The target is a TfoX family protein from Neisseriales.

Target sequence: MSRDNGFKEYILNDVLVHLGNIRARAMFSGYGIYWHDAFVALIAEGELYAKANADLKVKYSALGCHPFSYAKSDGKITEMNYMSVDEASLEDPRMIKARFEEALDVALQAPKKPSRKINKKPKLK

Starting minibinder sequence: NLLKKKVSKKFIRKLLKKLIKPFDDEEEGNDVYDVIDAMIDSSPEGIPLSEVLYQIKQLKKAFKKEQ

The predicted pose of the binder on its target:
């Protein structure tokens, strides 16, 4: 039984309802949140975490937010570049939109996705 | 053994493009790429190829679940 399913429904249907082009994907024990097809947030253990660069991690740490961490296969704990979202932001559509716009900006500044337009021609024939 | 060695982020990302080709559609492949890329970015000491392969397998299983 996943505690995050109810929280996911709250995030998708209440918190993010005013944002278009949001979708979720199941991941192990939680969910990845994609906005405009960019991985901008994740849900784990009843919390929402939004993508953050180094400057944003400093900002949100000073505000009492914490990074998402996971255990690798070797048991070591690794912090991801995703910072928890405060309760006030979850309850204010303007604050949560601004938080997600920051996260999207971070995601789009790293153009690492494969090009779909360059077709690899077969050498047959 | 290449599976145990930590390799550059650039090399892993290049290999990752090949590893996502077997996914059923481009959206799933792109979504996997984004998750693995986020893990690579979070690992300043690097991430072994075996961990990348493990995570791709787990994501493929999670994506195929009806939930």
């Amino acid at each position: 039984m996943s505690r995050d399913n109810g929280f996911k429904e709250y995030i998708l249907n209440d918190v993010l309802v005013h944002l278009g082009n949001i979708r979720a994907r199941a991941m192990f024990s939680g969910y990845g949140i994609y906005w405009h097809d960019a991985f901008v947030a994740l849900i784990a253990e009843g919390e929402l975490y939004a993508k953050a660069n180094a400057d944003l991690k400093v900002k949100y740490s000073a505000l009492g937010c914490h990074p998402f961490s996971y255990a690798k296969s070797d048991g070591k704990i690794t912090e991801m570049n995703y910072m928890s979202v405060d309760e006030a932001s979850l309850e204010d559509p303007r604050m949560i939109k601004a938080r997600f716009e920051e996260a999207l900006d971070v995601a789009l500044q790293a153009p690492k996705k494969p090009s779909r337009k360059i077709n690899k021609k077969p050498k047959l024939k | 053994n290449l599976l145990k060695k930590k390799v550059s982020k650039k090399f892993i990302r290049k290999l990752l493009k090949k590893l996502i080709k077997p996914f059923d559609d481009e959206e799933e492949g792109n979504d996997v790429y984004d998750v693995i890329d986020a893990m690579i970015d979070s690992s300043p000491e690097g991430i072994p190829l075996s961990e990348v392969l493990y995570q791709i397998k787990q994501l493929k299983k999670a994506f195929k679940k009806e939930q």

All structures and substitution effects described here are computed predictions rather than measurements.

Problem: Does D31E+D37Q+Q55I in the starting binder, our first reference, compromise recognition of the target?

Solution: Yes, predicted recognition is compromised. In the reference, binder D31 on helix 2 forms salt bridges with target R23 and R25 and a backbone hydrogen bond to target Y34. Binder D37 has no steady contact, and Q55 on helix 3 only grazes target F28. The variant cannot be placed reliably. Lengthening residue 31 may disturb its charge pairing, but the three effects cannot be separated.

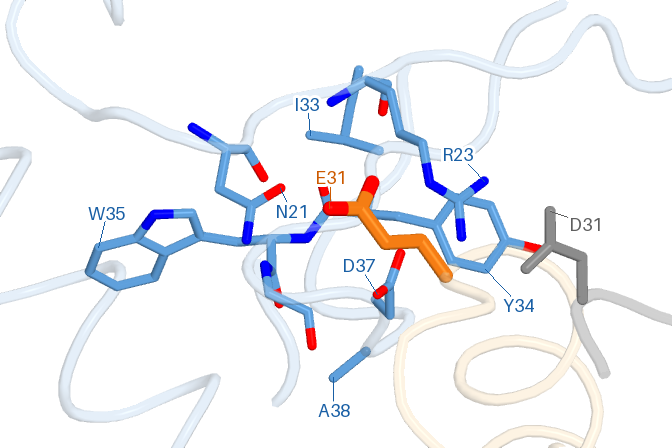
D31E overlaid on the reference pose near target R23 and Y34, with the old side chain gray, the new one orange and target residues blue. In every panel, a dashed line is a polar contact in that particular model; the text goes by what most predictions agree on, which may be fewer bonds.

Problem: Would the Y33E+S42G+E51S variant bind the target less well than the reference?

Solution: Yes, it is predicted to bind less well. On binder helix 2, Y33 rests against target K113 and P114, while S42 meets target M80 and hydrogen-bonds to the N81 backbone. On helix 3, E51 lies against target K72 and hydrogen-bonds to S73. The variant loses these contacts and sits differently, with G42 just brushing target S29. Any of the losses could matter.

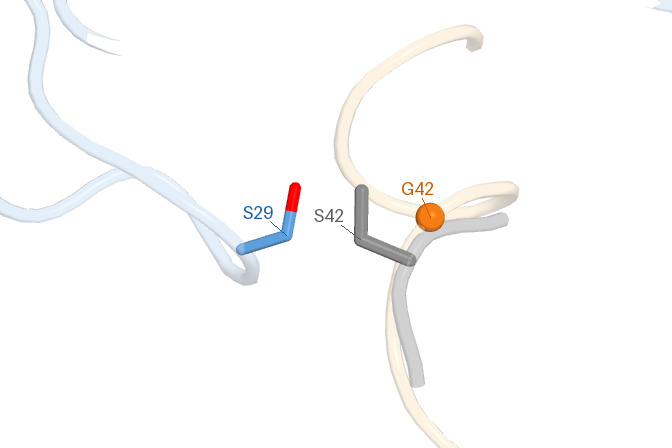
S42G near target S29, with the reference binder overlaid on the new pose.

Problem: Would D41E strengthen how the binder grips the target?

Solution: No, it weakens the predicted grip. Binder D41 on helix 2 only skims target N81, yet adding one methylene while keeping the charge leaves no dependable pose. So faint a contact does not explain the result.

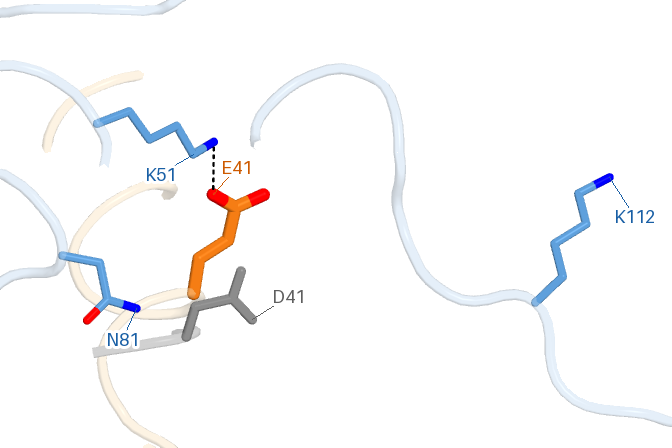
D41E near target K51, N81 and K112.

Problem: Does E26R compromise recognition of the target?

Solution: Yes, modelled recognition suffers. Binder E26 on helix 2 leans on target R116, whereas R26 finds no lasting partner. The binder shifts: its D31 gains contact with target M27 and its D34 with target Y34, but its E27 loses salt bridges to target R23 and R25. A positive charge may be unwelcome among these arginines.

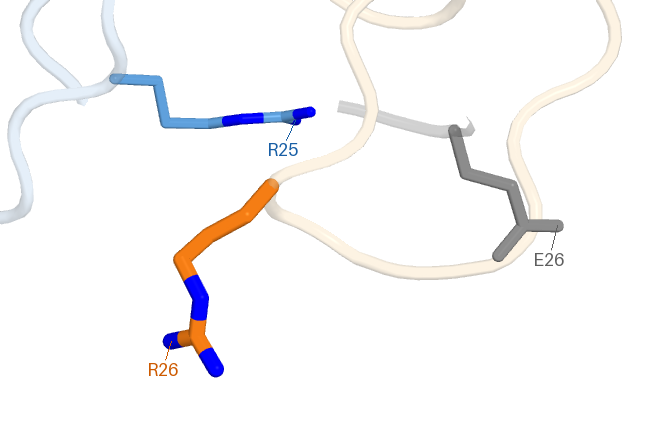
E26R near target R25, with the reference binder overlaid on the new pose.

Problem: Would the E27Q variant bind less well than the reference?

Solution: No, it is predicted to bind better, and it becomes the reference. Binder E27 on helix 2 pairs with target R23 and R25 but also lies near the negatively charged target D37. Glutamine, neutral and similar in size, still rests on R23. Relief from repulsion plausibly outweighs losing the salt bridges, along with the packing of binder D31 against target R25.

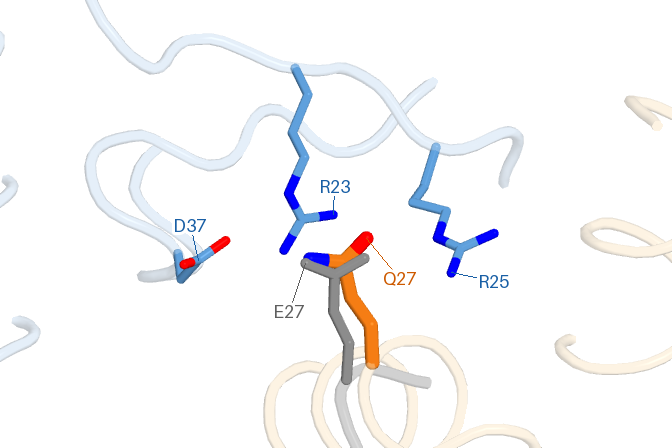
E27Q among target R23, R25 and D37.

Problem: Would Q58W strengthen the binder's grip?

Solution: No, the computed grip is weaker. Binder Q58 on helix 3 has no steady contact in this reference. Tryptophan reaches target R25, M27 and Y34, but in a different binding arrangement. The large ring may compete for a surface that helix 2 already uses.

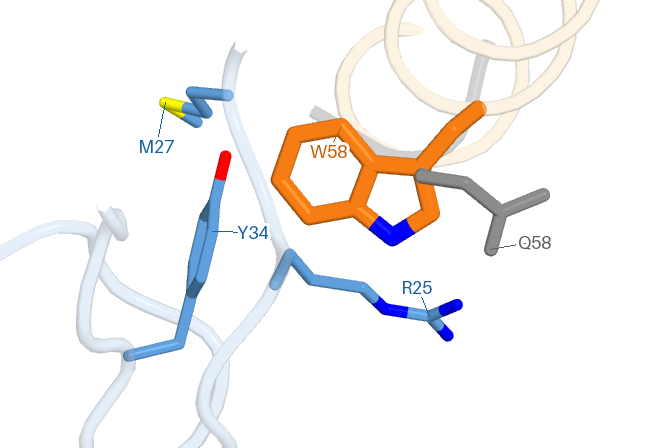
Q58W with target R25, M27 and Y34, the reference binder overlaid on the new pose.

Problem: Does E51V compromise recognition of the target?

Solution: Yes, predicted recognition is severely compromised. Binder E51 lies along target K72 and hydrogen-bonds to both the backbone and side chain of target S73. Valine's short, nonpolar side chain cannot make those bonds, and no convincing pose emerges. This suggests that the glutamate anchors helix 3.

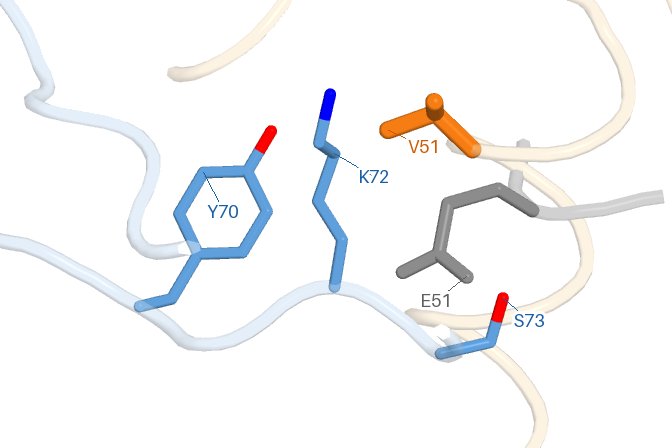
E51V beside target Y70, K72 and S73.

Problem: Would the A62K variant bind less well than the reference?

Solution: Yes, far less well in the prediction. Binder A62 on helix 3 lightly brushes target A26 and M27. Lysine instead meets target F28, and the binder shifts. New contacts appear elsewhere, including hydrogen bonds to target Y34 and A71, but binder Q27 and D31 lose their hold on target R23, and D31 loses its bond to Y34. The long side chain probably does not fit the original arrangement.

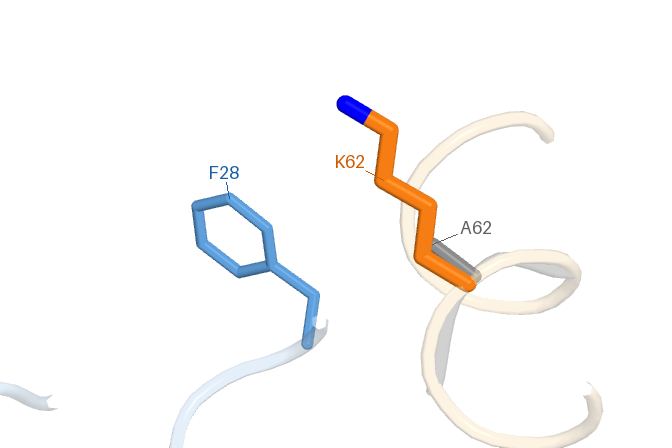
A62K beside target F28, with the reference binder overlaid on the new pose.

Problem: Would D41Q strengthen how the binder grips the target?

Solution: No, the grip is expected to weaken. Binder D41 grazes target N81 and P111, while glutamine grazes target K51 and N81. Both longer replacements have fared worse on their own, hinting that short aspartate suits this setting, though the contacts do not show why.

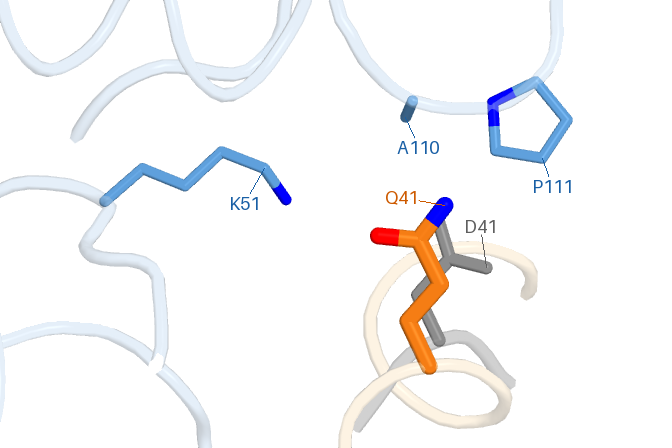
D41Q near target K51, A110 and P111, with the reference binder overlaid on the new pose.

Problem: Does Q27W compromise recognition of the target?

Solution: Yes, predicted recognition falls sharply. Binder Q27 rests against target R23, whereas the tryptophan design has no reliable placement. Being uncharged is evidently not enough here, and a rigid, bulky ring may fit this polar patch poorly.

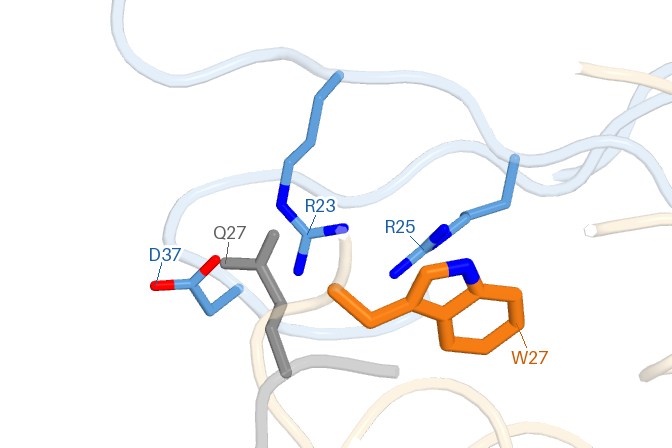
Q27W overlaid on the reference pose near target R23, R25 and D37.

Problem: Would the A38Q variant bind less well than the reference?

Solution: Yes, it is predicted to bind much less well. Binder A38 on helix 2 tucks its methyl group against target F39 and Y82. With glutamine, the pose becomes uncertain, probably because the helix passes too close to these rings to accommodate a long side chain.

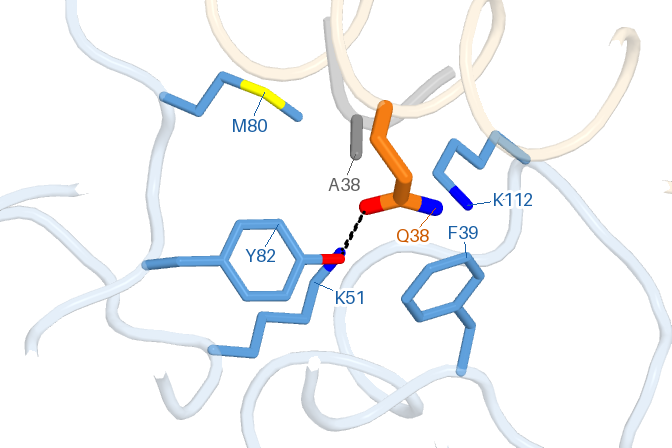
A38Q among target F39, K51, M80 and Y82.

Problem: Would P22G strengthen the binder's grip?

Solution: Yes, it strengthens predicted binding, and P22G joins E27Q in the reference. Neither proline nor glycine at this helix 1 position steadily touches the target, so contacts offer no explanation. Glycine may let the backbone turn more easily into helix 2.

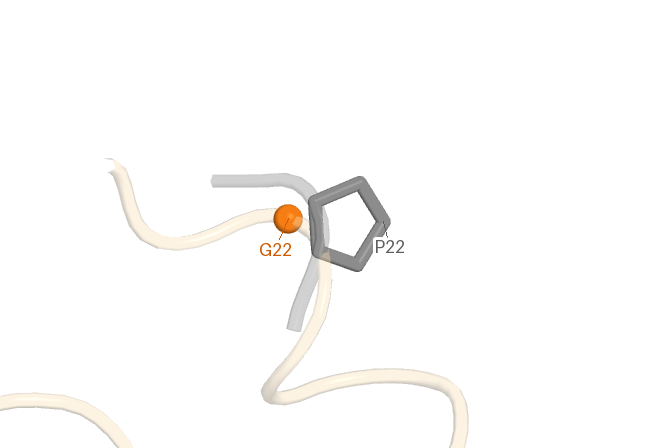
P22G, with no target residue close enough to be drawn.

Problem: Does A38H compromise recognition of the target?

Solution: Yes, modelled recognition is much poorer. Histidine could in principle stack with target F39 or Y82, the rings that binder A38 touches, but the design cannot be placed with confidence. As with glutamine, crowding is a likely cause.

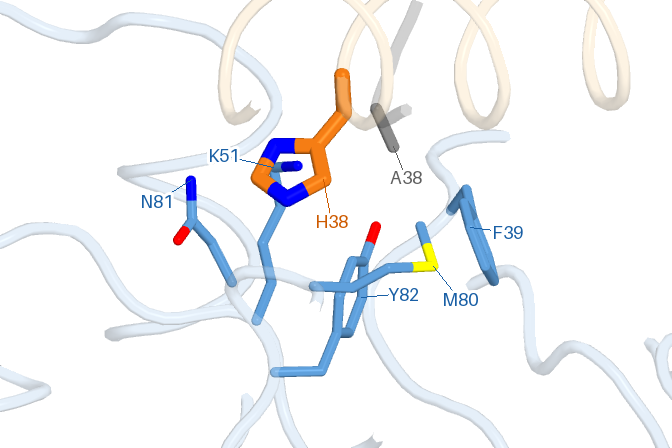
A38H overlaid on the reference pose near target F39, K51 and Y82.

Problem: Would the R13L+A38L+E45R variant bind less well than the reference?

Solution: Yes, computed binding is far worse, and no trustworthy pose remains. Binder R13 on helix 1 and E45 in a loop have no steady target contacts in the reference. Suspicion therefore falls on leucine crowding target F39 and Y82, although this design does not isolate it.

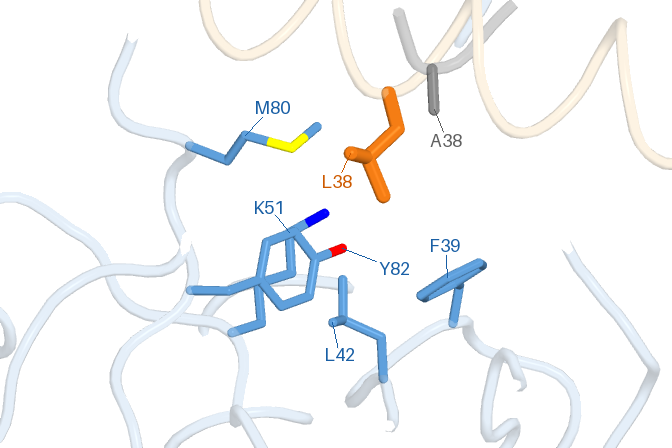
A38L among target F39, L42, K51 and Y82.

Problem: Would A38S+D41E+E45N strengthen how the binder grips the target?

Solution: No, predicted binding stays roughly where it was, and the reference is kept. Binder S38 preserves the packing against target F39 and Y82 and adds hydrogen bonds to target K51 and Y82. Binder residue 41 still skims target N81, and residue 45 remains without a partner. D41E, unfavorable alone earlier, may offset a gain from serine, but that is an inference.

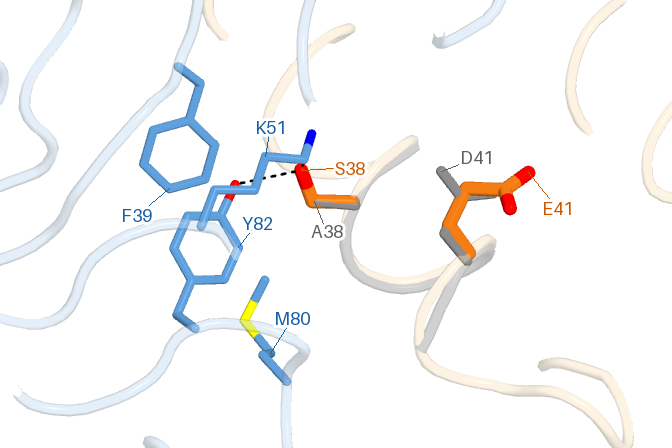
A38S+D41E near target F39, K51 and Y82, with the reference binder overlaid on the new pose.

Problem: Does A38G compromise recognition of the target?

Solution: Yes, recognition is predicted to decline. Without its methyl group, binder residue 38 loses target F39 and Y82 and only grazes target M80, and the pose shifts. The site seems to need a small side chain to fill it, and glycine may also loosen the helix.

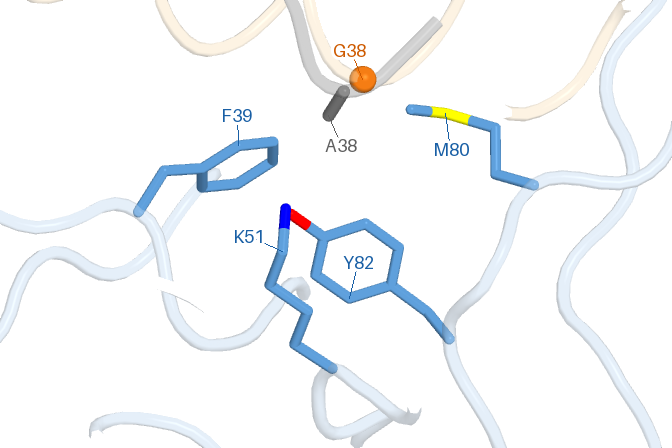
A38G near target F39, M80 and Y82.

Problem: Would the V32I+A38S+K65A variant bind less well than the reference?

Solution: No, it is predicted to bind better, and all three substitutions are kept. Binder S38 again retains alanine's packing while hydrogen-bonding to target K51 and Y82. Binder positions 32 on helix 2 and 65 on helix 3 make no steady target contact before or after. Serine offers the most visible explanation, but it is never tested alone, and the others may help through the binder's fold.

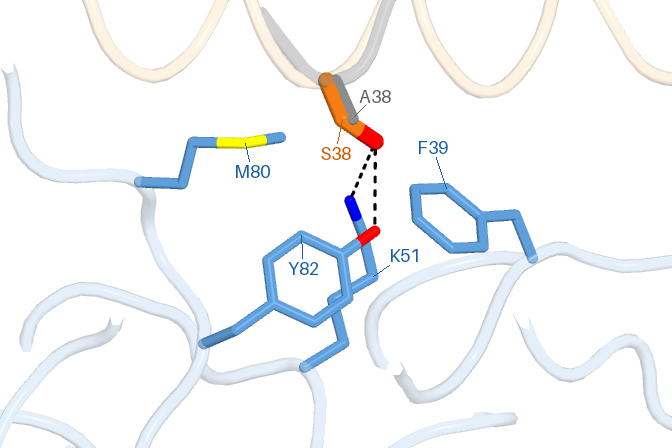
A38S among target F39, K51, M80 and Y82.

The best design overall carries P22G+E27Q+V32I+A38S+K65A. Its interface is confidently modelled, and its predicted binding is far better than that of the starting binder.

Final sequence: NLLKKKVSKKFIRKLLKKLIKGFDDEQEGNDIYDVIDSMIDSSPEGIPLSEVLYQIKQLKKAFKAEQ

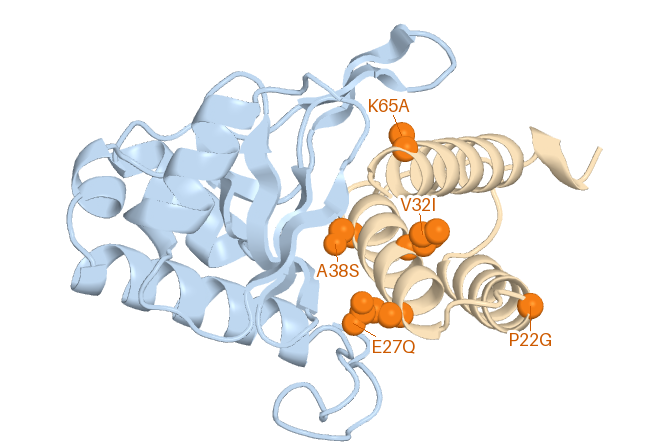
The final complex, with the target pale blue, the binder pale orange and side chains that differ from the start as orange spheres.

The predictions favor a binder that meets this target with helices 2 and 3. On helix 2, an aspartate at binder position 31 pairs with target R23 and R25. Position 27, close to the acidic target D37, does better with neutral, polar glutamine than with glutamate or tryptophan. Position 38 calls for a small side chain against target F39 and Y82: alanine fits, and serine adds hydrogen bonds. Nearby, the binder's hydrophobic V35 covers target M27 and F39, its M39 covers target Y70 and M80, and its S42 bonds to the target N81 backbone. The roles of positions 31, 35, 39 and 42 rest on modelled contacts, since none is varied alone.

On helix 3, the predictions favor glutamate at 51 to hydrogen-bond with target S73, and small alanine at 62 against target A26, beside the binder's aromatic F63. Away from the interface, they prefer glycine to proline at 22. They disfavor bulky residues at 27, 38, 58 and 62, glycine at 38, arginine at 26, valine at 51, and lengthening D41 on its own. New contacts tend not to help when they move the binder out of this arrangement.